# Side-chain changes in a minibinder against an HTH cro/C1-type domain-containing protein

A phenylalanine on a target helix, set among leucines, a methionine and another aromatic ring, marked the site examined here. The target was an HTH cro/C1-type domain-containing protein from Gammaproteobacteria, possibly a single domain of it, and the binder was a helical design of 63 residues.

Target sequence: MEALTGGRLTLGETIQAIRQCDEIKQSDFAKKLGVSKSYLCDLEKNRKEVSLKKAVEFAKILEYSEEFFVQLALEDMFERQGLHFELKVSKAA

Starting binder: RKFSKEKIERVKKVGLKHGIMSEELYNVLEKYIGDPEMEDIVYDVIDYVLDRMSEEILEEVEN

Predicted starting complex, target first:
């Protein structure tokens, strides 16, 4: 993972890292996520903006925190608009 | 997909009340409600917040 590099991962980079840690091929991972292989390729390379609803769906499938994926997706959206916010999506649990 | 300004305000208020939306996110959305370039992001956040509401909380938004 990127523990030694520091800095923020995008949602796509996070999804790619999860796939690579488990050594899963893109085609198989795309099936797991319910998307095409080309969609997953674009997602991992940050060529595709992911709605918050899709981020939740991916988090559920991958058994990751929904709030974490939504936070990443939202920060990606703001960054694409030139806005740099560190947002918590909901109050701390 | 599309939400009236009034619906957006109700969802924001109820979402903040129940801890579904943080104060930071609430304040950021306040800046951008009505901005056509930010419309899709605002709607996406509202969809997310609505999806996390229980049936009882949804009644507060709709009524």
């Amino acid at each position: 993972m990127e523990a030694l590099t520091g800095g923020r991962l995008t949602l796509g980079e996070t999804i790619q890292a999860i796939r690579q840690c488990d050594e899963i091929k893109q085609s198989d991972f795309a099936k797991k996520l319910g998307v095409s292989k080309s969609y997953l390729c674009d997602l991992e390379k940050n060529r595709k903006e992911v709605s918050l609803k899709k981020a939740v769906e991916f988090a559920k499938i991958l058994e990751y925190s929904e709030e974490f994926f939504v936070q990443l997706a939202l920060e990606d959206m703001f960054e694409r608009q030139g806005l740099h916010f560190e947002l918590k999506v909901s109050k701390a649990a | 997909r599309k939400f009236s300004k009034e619906k957006i305000e109700r969802v924001k208020k109820v979402g903040l009340k129940h801890g579904i939306m943080s104060e930071e996110l609430y304040n950021v959305l306040e800046k951008y409600i009505g901005d056509p370039e930010m419309e899709d992001i605002v709607y996406d956040v509202i969809d997310y917040v609505l999806d996390r509401m229980s049936e009882e909380i949804l009644e507060e938004v709709e009524n």

All structures and shifts in binding were computed, not measured. Each mutant was made from, and compared with, the best design so far, called the reference. Residues belong to the binder unless assigned to the target.

## The hydrophobic patch and the binder loop

Y32L replaced a helix 2 tyrosine that rested against target L83. Its predicted effect on binding was strongly negative. The mutant could not be placed on the target with confidence, so its contacts were unknown. Leucine may have lacked the reach and flat surface of the ring.

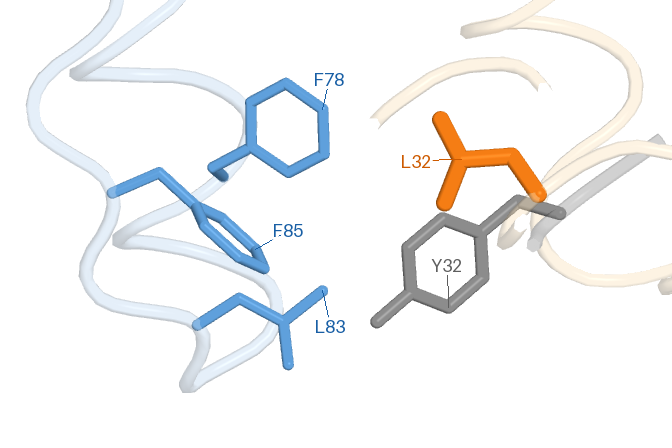
Y32L laid onto the earlier pose, with the old side chain in gray, the new in orange, and target F78, L83 and F85 in blue. The close-ups each come from a single predicted structure, whose polar contacts are dashed; the text goes by what most predictions agree on, which may be fewer bonds.

I20L altered a loop residue that only grazed target V89 and S90. With this change, the binder was predicted to bind about as before, and the reference stayed. L20 made no lasting contact, and the pose shifted. S22 lost its contacts with target K88, V89 and S90, perhaps offset by a new hydrogen bond from E24 to target Q71.

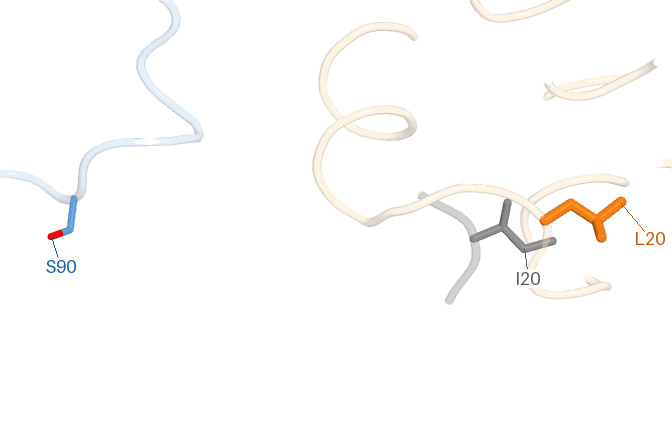
I20L beside target S90.

I20N put a polar amide at the same lightly touching position. The modelled hold on the target was looser. N20 found no steady partner, S22 lost its backbone bond to target V89 and its packing against S90, and M38 parted from target Q81. Since leucine was tolerated, a nonpolar side chain here may have helped support the loop.

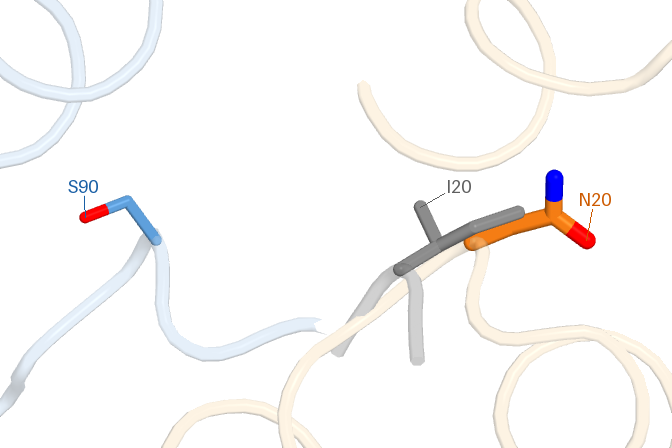
I20N beside target S90.

M21I changed the next loop residue, which also brushed target V89 and S90. Predicted association was favored over the reference, and the change was carried forward. I21 still touched the target only lightly, now reaching its K91 as well. The β-branched side chain may have steadied the extended backbone through which neighboring S22 paired with the target.

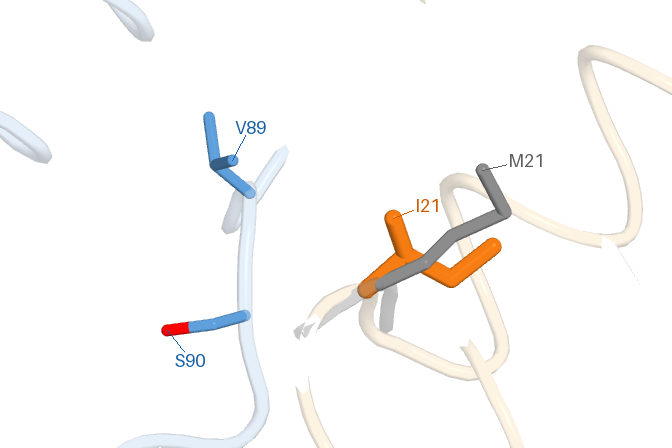
M21I with target V89 and S90.

## Helix 2 and the adjoining loop

V28I enlarged a helix 2 residue lying against target F78 and F85. The computed effect on binding was neutral, and the change was not kept. I28 met the same rings, suggesting that the extra carbon fitted but added little by itself.

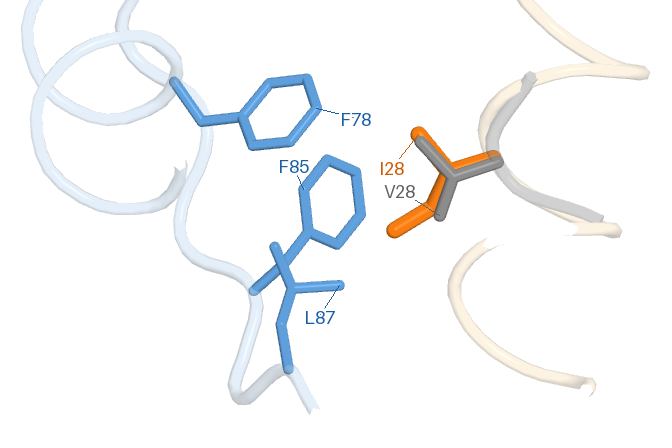
V28I with target F78, F85 and L87.

V28I+I57E combined that change at the aromatic patch with one in helix 4, where I57 had no regular target contact. This mutant was predicted to bind more tightly and became the reference. I28 retained target F78 and F85, E57 stayed out of the interface, and L25 gained packing against target L74. Because V28I alone was neutral, the gain apparently depended on I57E, alone or in combination, although no direct contact explained its role.

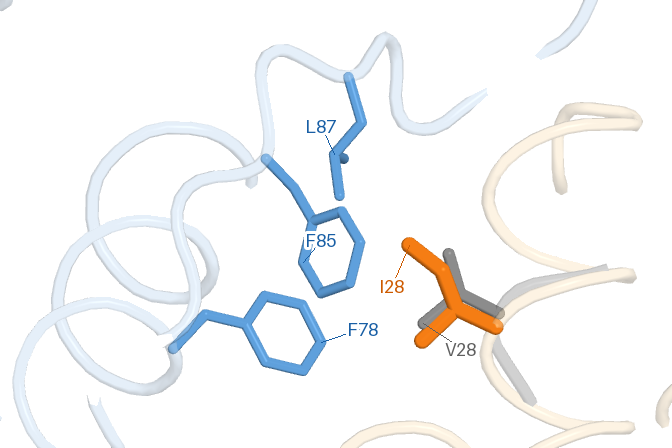
V28I in the V28I+I57E mutant, with target F78, F85 and L87.

I21L moved the branch point of the loop side chain that skimmed target V89, S90 and K91. The predicted hold became much looser. L21 no longer made consistent contact, and S22 lost its packing against target S90. With isoleucine outperforming both methionine and leucine, branching near the backbone probably mattered more than hydrophobicity alone.

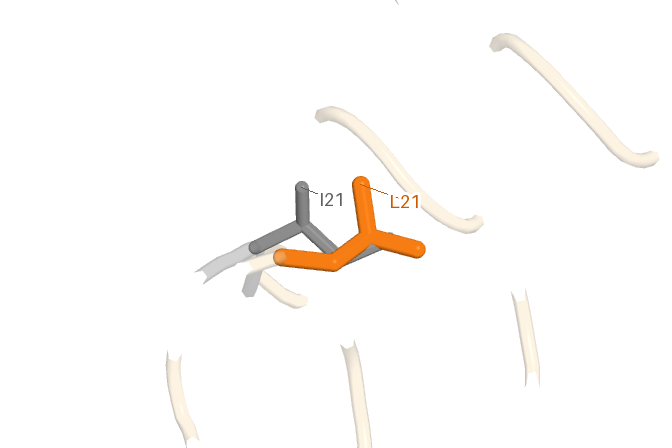
I21L, with the old binder laid onto the new pose and no target residue near enough to draw.

## The contact face of helix 3

V45F introduced a ring where valine had lain against target L74. Modelled association was strongly disfavored relative to the reference. No reliable bound arrangement emerged, plausibly because phenylalanine was too bulky for the space between the helices.

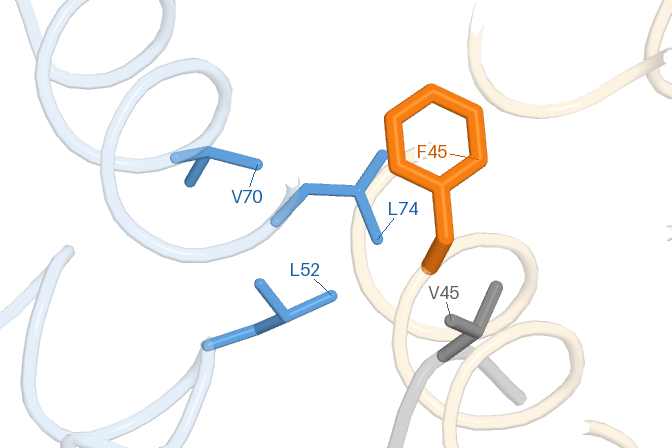
V45F with target L52, V70 and L74.

D44Q replaced an aspartate that contacted target S51 and L52 and hydrogen-bonded to the L52 backbone. The predicted effect on binding was positive, and the mutant became the reference. Q44 made the same contacts, so these alone did not explain the gain. A longer, neutral amide may have preserved the bond while costing less to bury than a carboxylate.

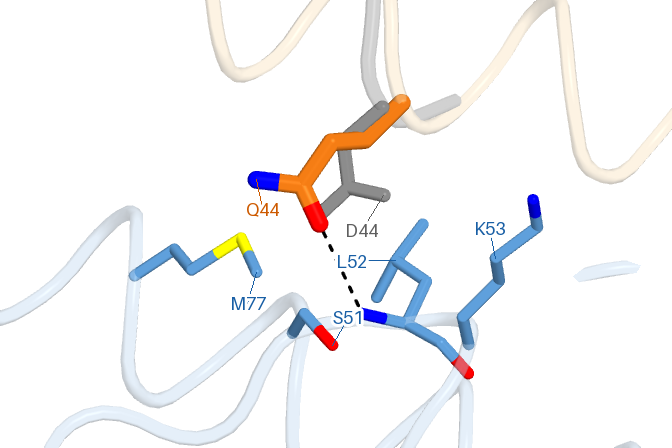
D44Q with target S51, L52, K53 and M77.

Q44E+Y48F restored a charge beside target S51 and L52 and removed the hydroxyl from a tyrosine touching target V56, V70 and V89. With both changes, the binder was expected to bind more loosely. E44 kept the backbone bond and added target M77, while F48 added target L52, so the extra contacts did not account for the result. Burial of the charge would fit the earlier advantage of glutamine over aspartate, but the lost hydroxyl could also have been responsible.

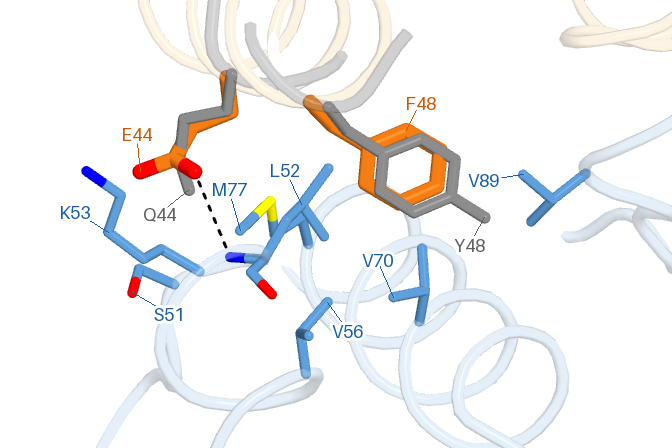
Q44E+Y48F with target S51, L52, K53, V56, V70, M77 and V89.

## The contact helices and outlying helix 1

E24Q+V49I changed positions in helices 2 and 3, neither of which had a stable target partner. The computed hold was tighter, and both changes were kept. Q24 hydrogen-bonded to the backbone of target E86 and K88 and lay against L87, whereas I49 remained out of contact. S22 also gained packing against target K88, and D51 formed a salt bridge with target K53. An amide can donate hydrogen bonds that a carboxylate cannot, which offered a plausible explanation, but neither change was tested alone.

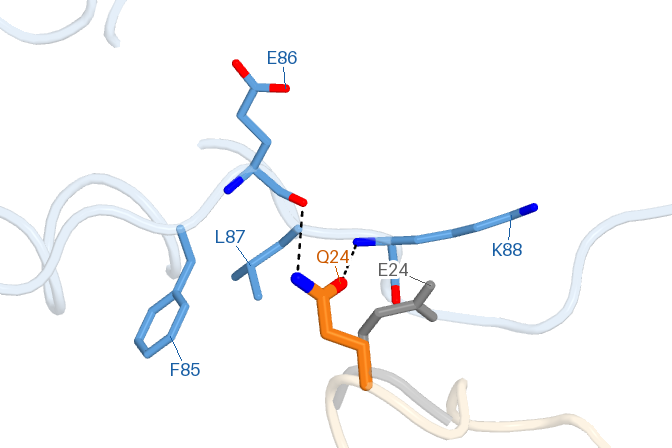
E24Q with target F85, E86, L87 and K88.

K5E+M38I reversed a helix 1 charge outside the interface and shortened a helix 3 methionine that spanned target F78, Q81 and L83. Predicted association was disfavored relative to the reference. E5 did not engage the target, and I38 retained only target Q81. Lost hydrophobic packing was a possible cause, although this mutant could not separate the two changes.

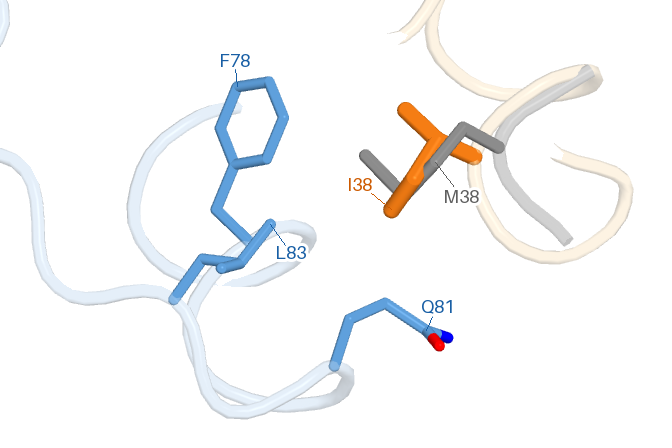
M38I in the K5E+M38I mutant, with target F78, Q81 and L83.

K12L+V45S replaced a helix 1 lysine lacking steady target contact and the valine beside target L74. The net computed effect on binding was neutral, and the reference stayed. L12 made no lasting contact, S45 only brushed target L52 and L74, and the bridge from D51 to target K53 disappeared. In this pairing at least, position 45 seemed to tolerate a small polar residue far better than it had tolerated a ring.

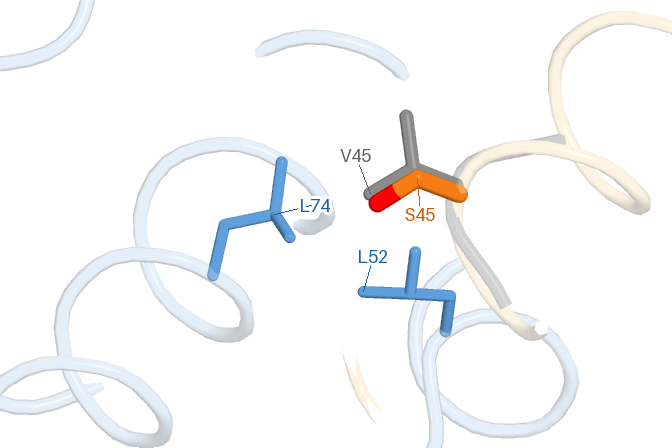
V45S with target L52 and L74.

M38I alone removed the methionine touching target F78, Q81 and L83. The resulting binder was predicted to bind more loosely. I38 again reached only target Q81, supporting the inference that methionine's long, flexible chain covered a hydrophobic surface that isoleucine could not.

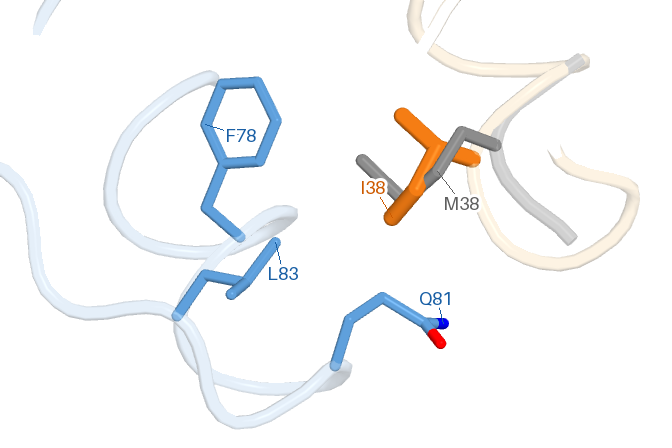
M38I with target F78, Q81 and L83.

I28Y+R52G enlarged the residue against target F78 and F85 and removed an arginine that formed a salt bridge with target E66. The modelled hold was far looser. Y28 kept both rings and added target L87, but G52 had no partner and L25 lost target V89. The missing bridge, a helix weakened by glycine or crowding by tyrosine could each have contributed.

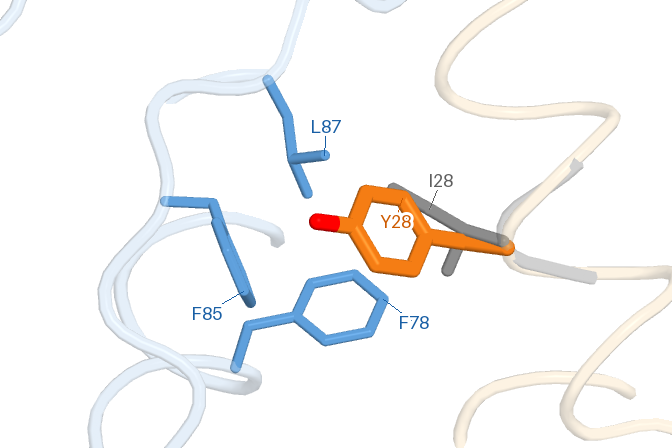
I28Y with target F78, F85 and L87.

K12L alone changed the helix 1 lysine that had no regular target partner. Computed association was disfavored relative to the reference. L12 stayed outside the interface, yet L25 lost target V89 and D51 lost its bridge to target K53, suggesting an indirect effect on how the binder sat. Since K12L+V45S was neutral despite losing the same bridge, serine may have compensated in some way.

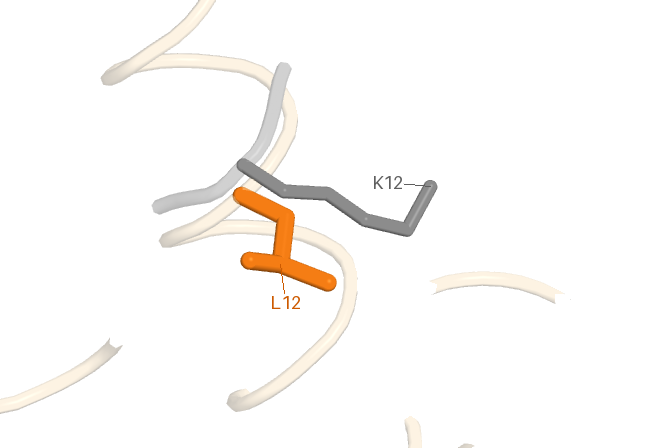
K12L, with no target residue near enough to draw.

## The whole interface

The best design carried M21I+E24Q+V28I+D44Q+V49I+I57E. It was predicted to bind far better than the starting binder, with a confidently modelled interface.

Final binder: RKFSKEKIERVKKVGLKHGIISEQLYNILEKYIGDPEMEDIVYQVIDYILDRMSEEELEEVEN

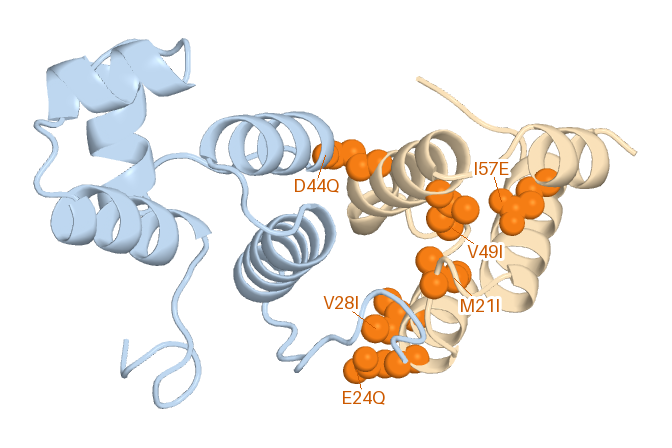
The final complex, with the target in pale blue, the binder in pale orange and side chains differing from the start as orange spheres.

The predictions favored nonpolar cover of the target's hydrophobic face: L25 on target L74 and V89, isoleucine or valine at 28 on target F78 and F85, tyrosine at 32 on target L83, and methionine at 38 spanning target F78, Q81 and L83. I41, a small residue at 45 and Y48 extended this cover across target M77, L74, V70 and V56.

Around that core, they favored neutral polar groups bonding to the target backbone, namely S22 and Q24 along the target's E86 to V89 stretch and Q44 at its L52. D51 and R52 supplied charges complementary to target K53 and E66. Despite little or no direct contact, a nonpolar residue at 20, isoleucine at 21 and lysine at 12 were also preferred.

The predictions argued against a bulky ring at 45, leucine at 21 or 32, asparagine at 20 and isoleucine at 38. Q44E+Y48F and I28Y+R52G were disfavored as pairs, with the share of each change unresolved.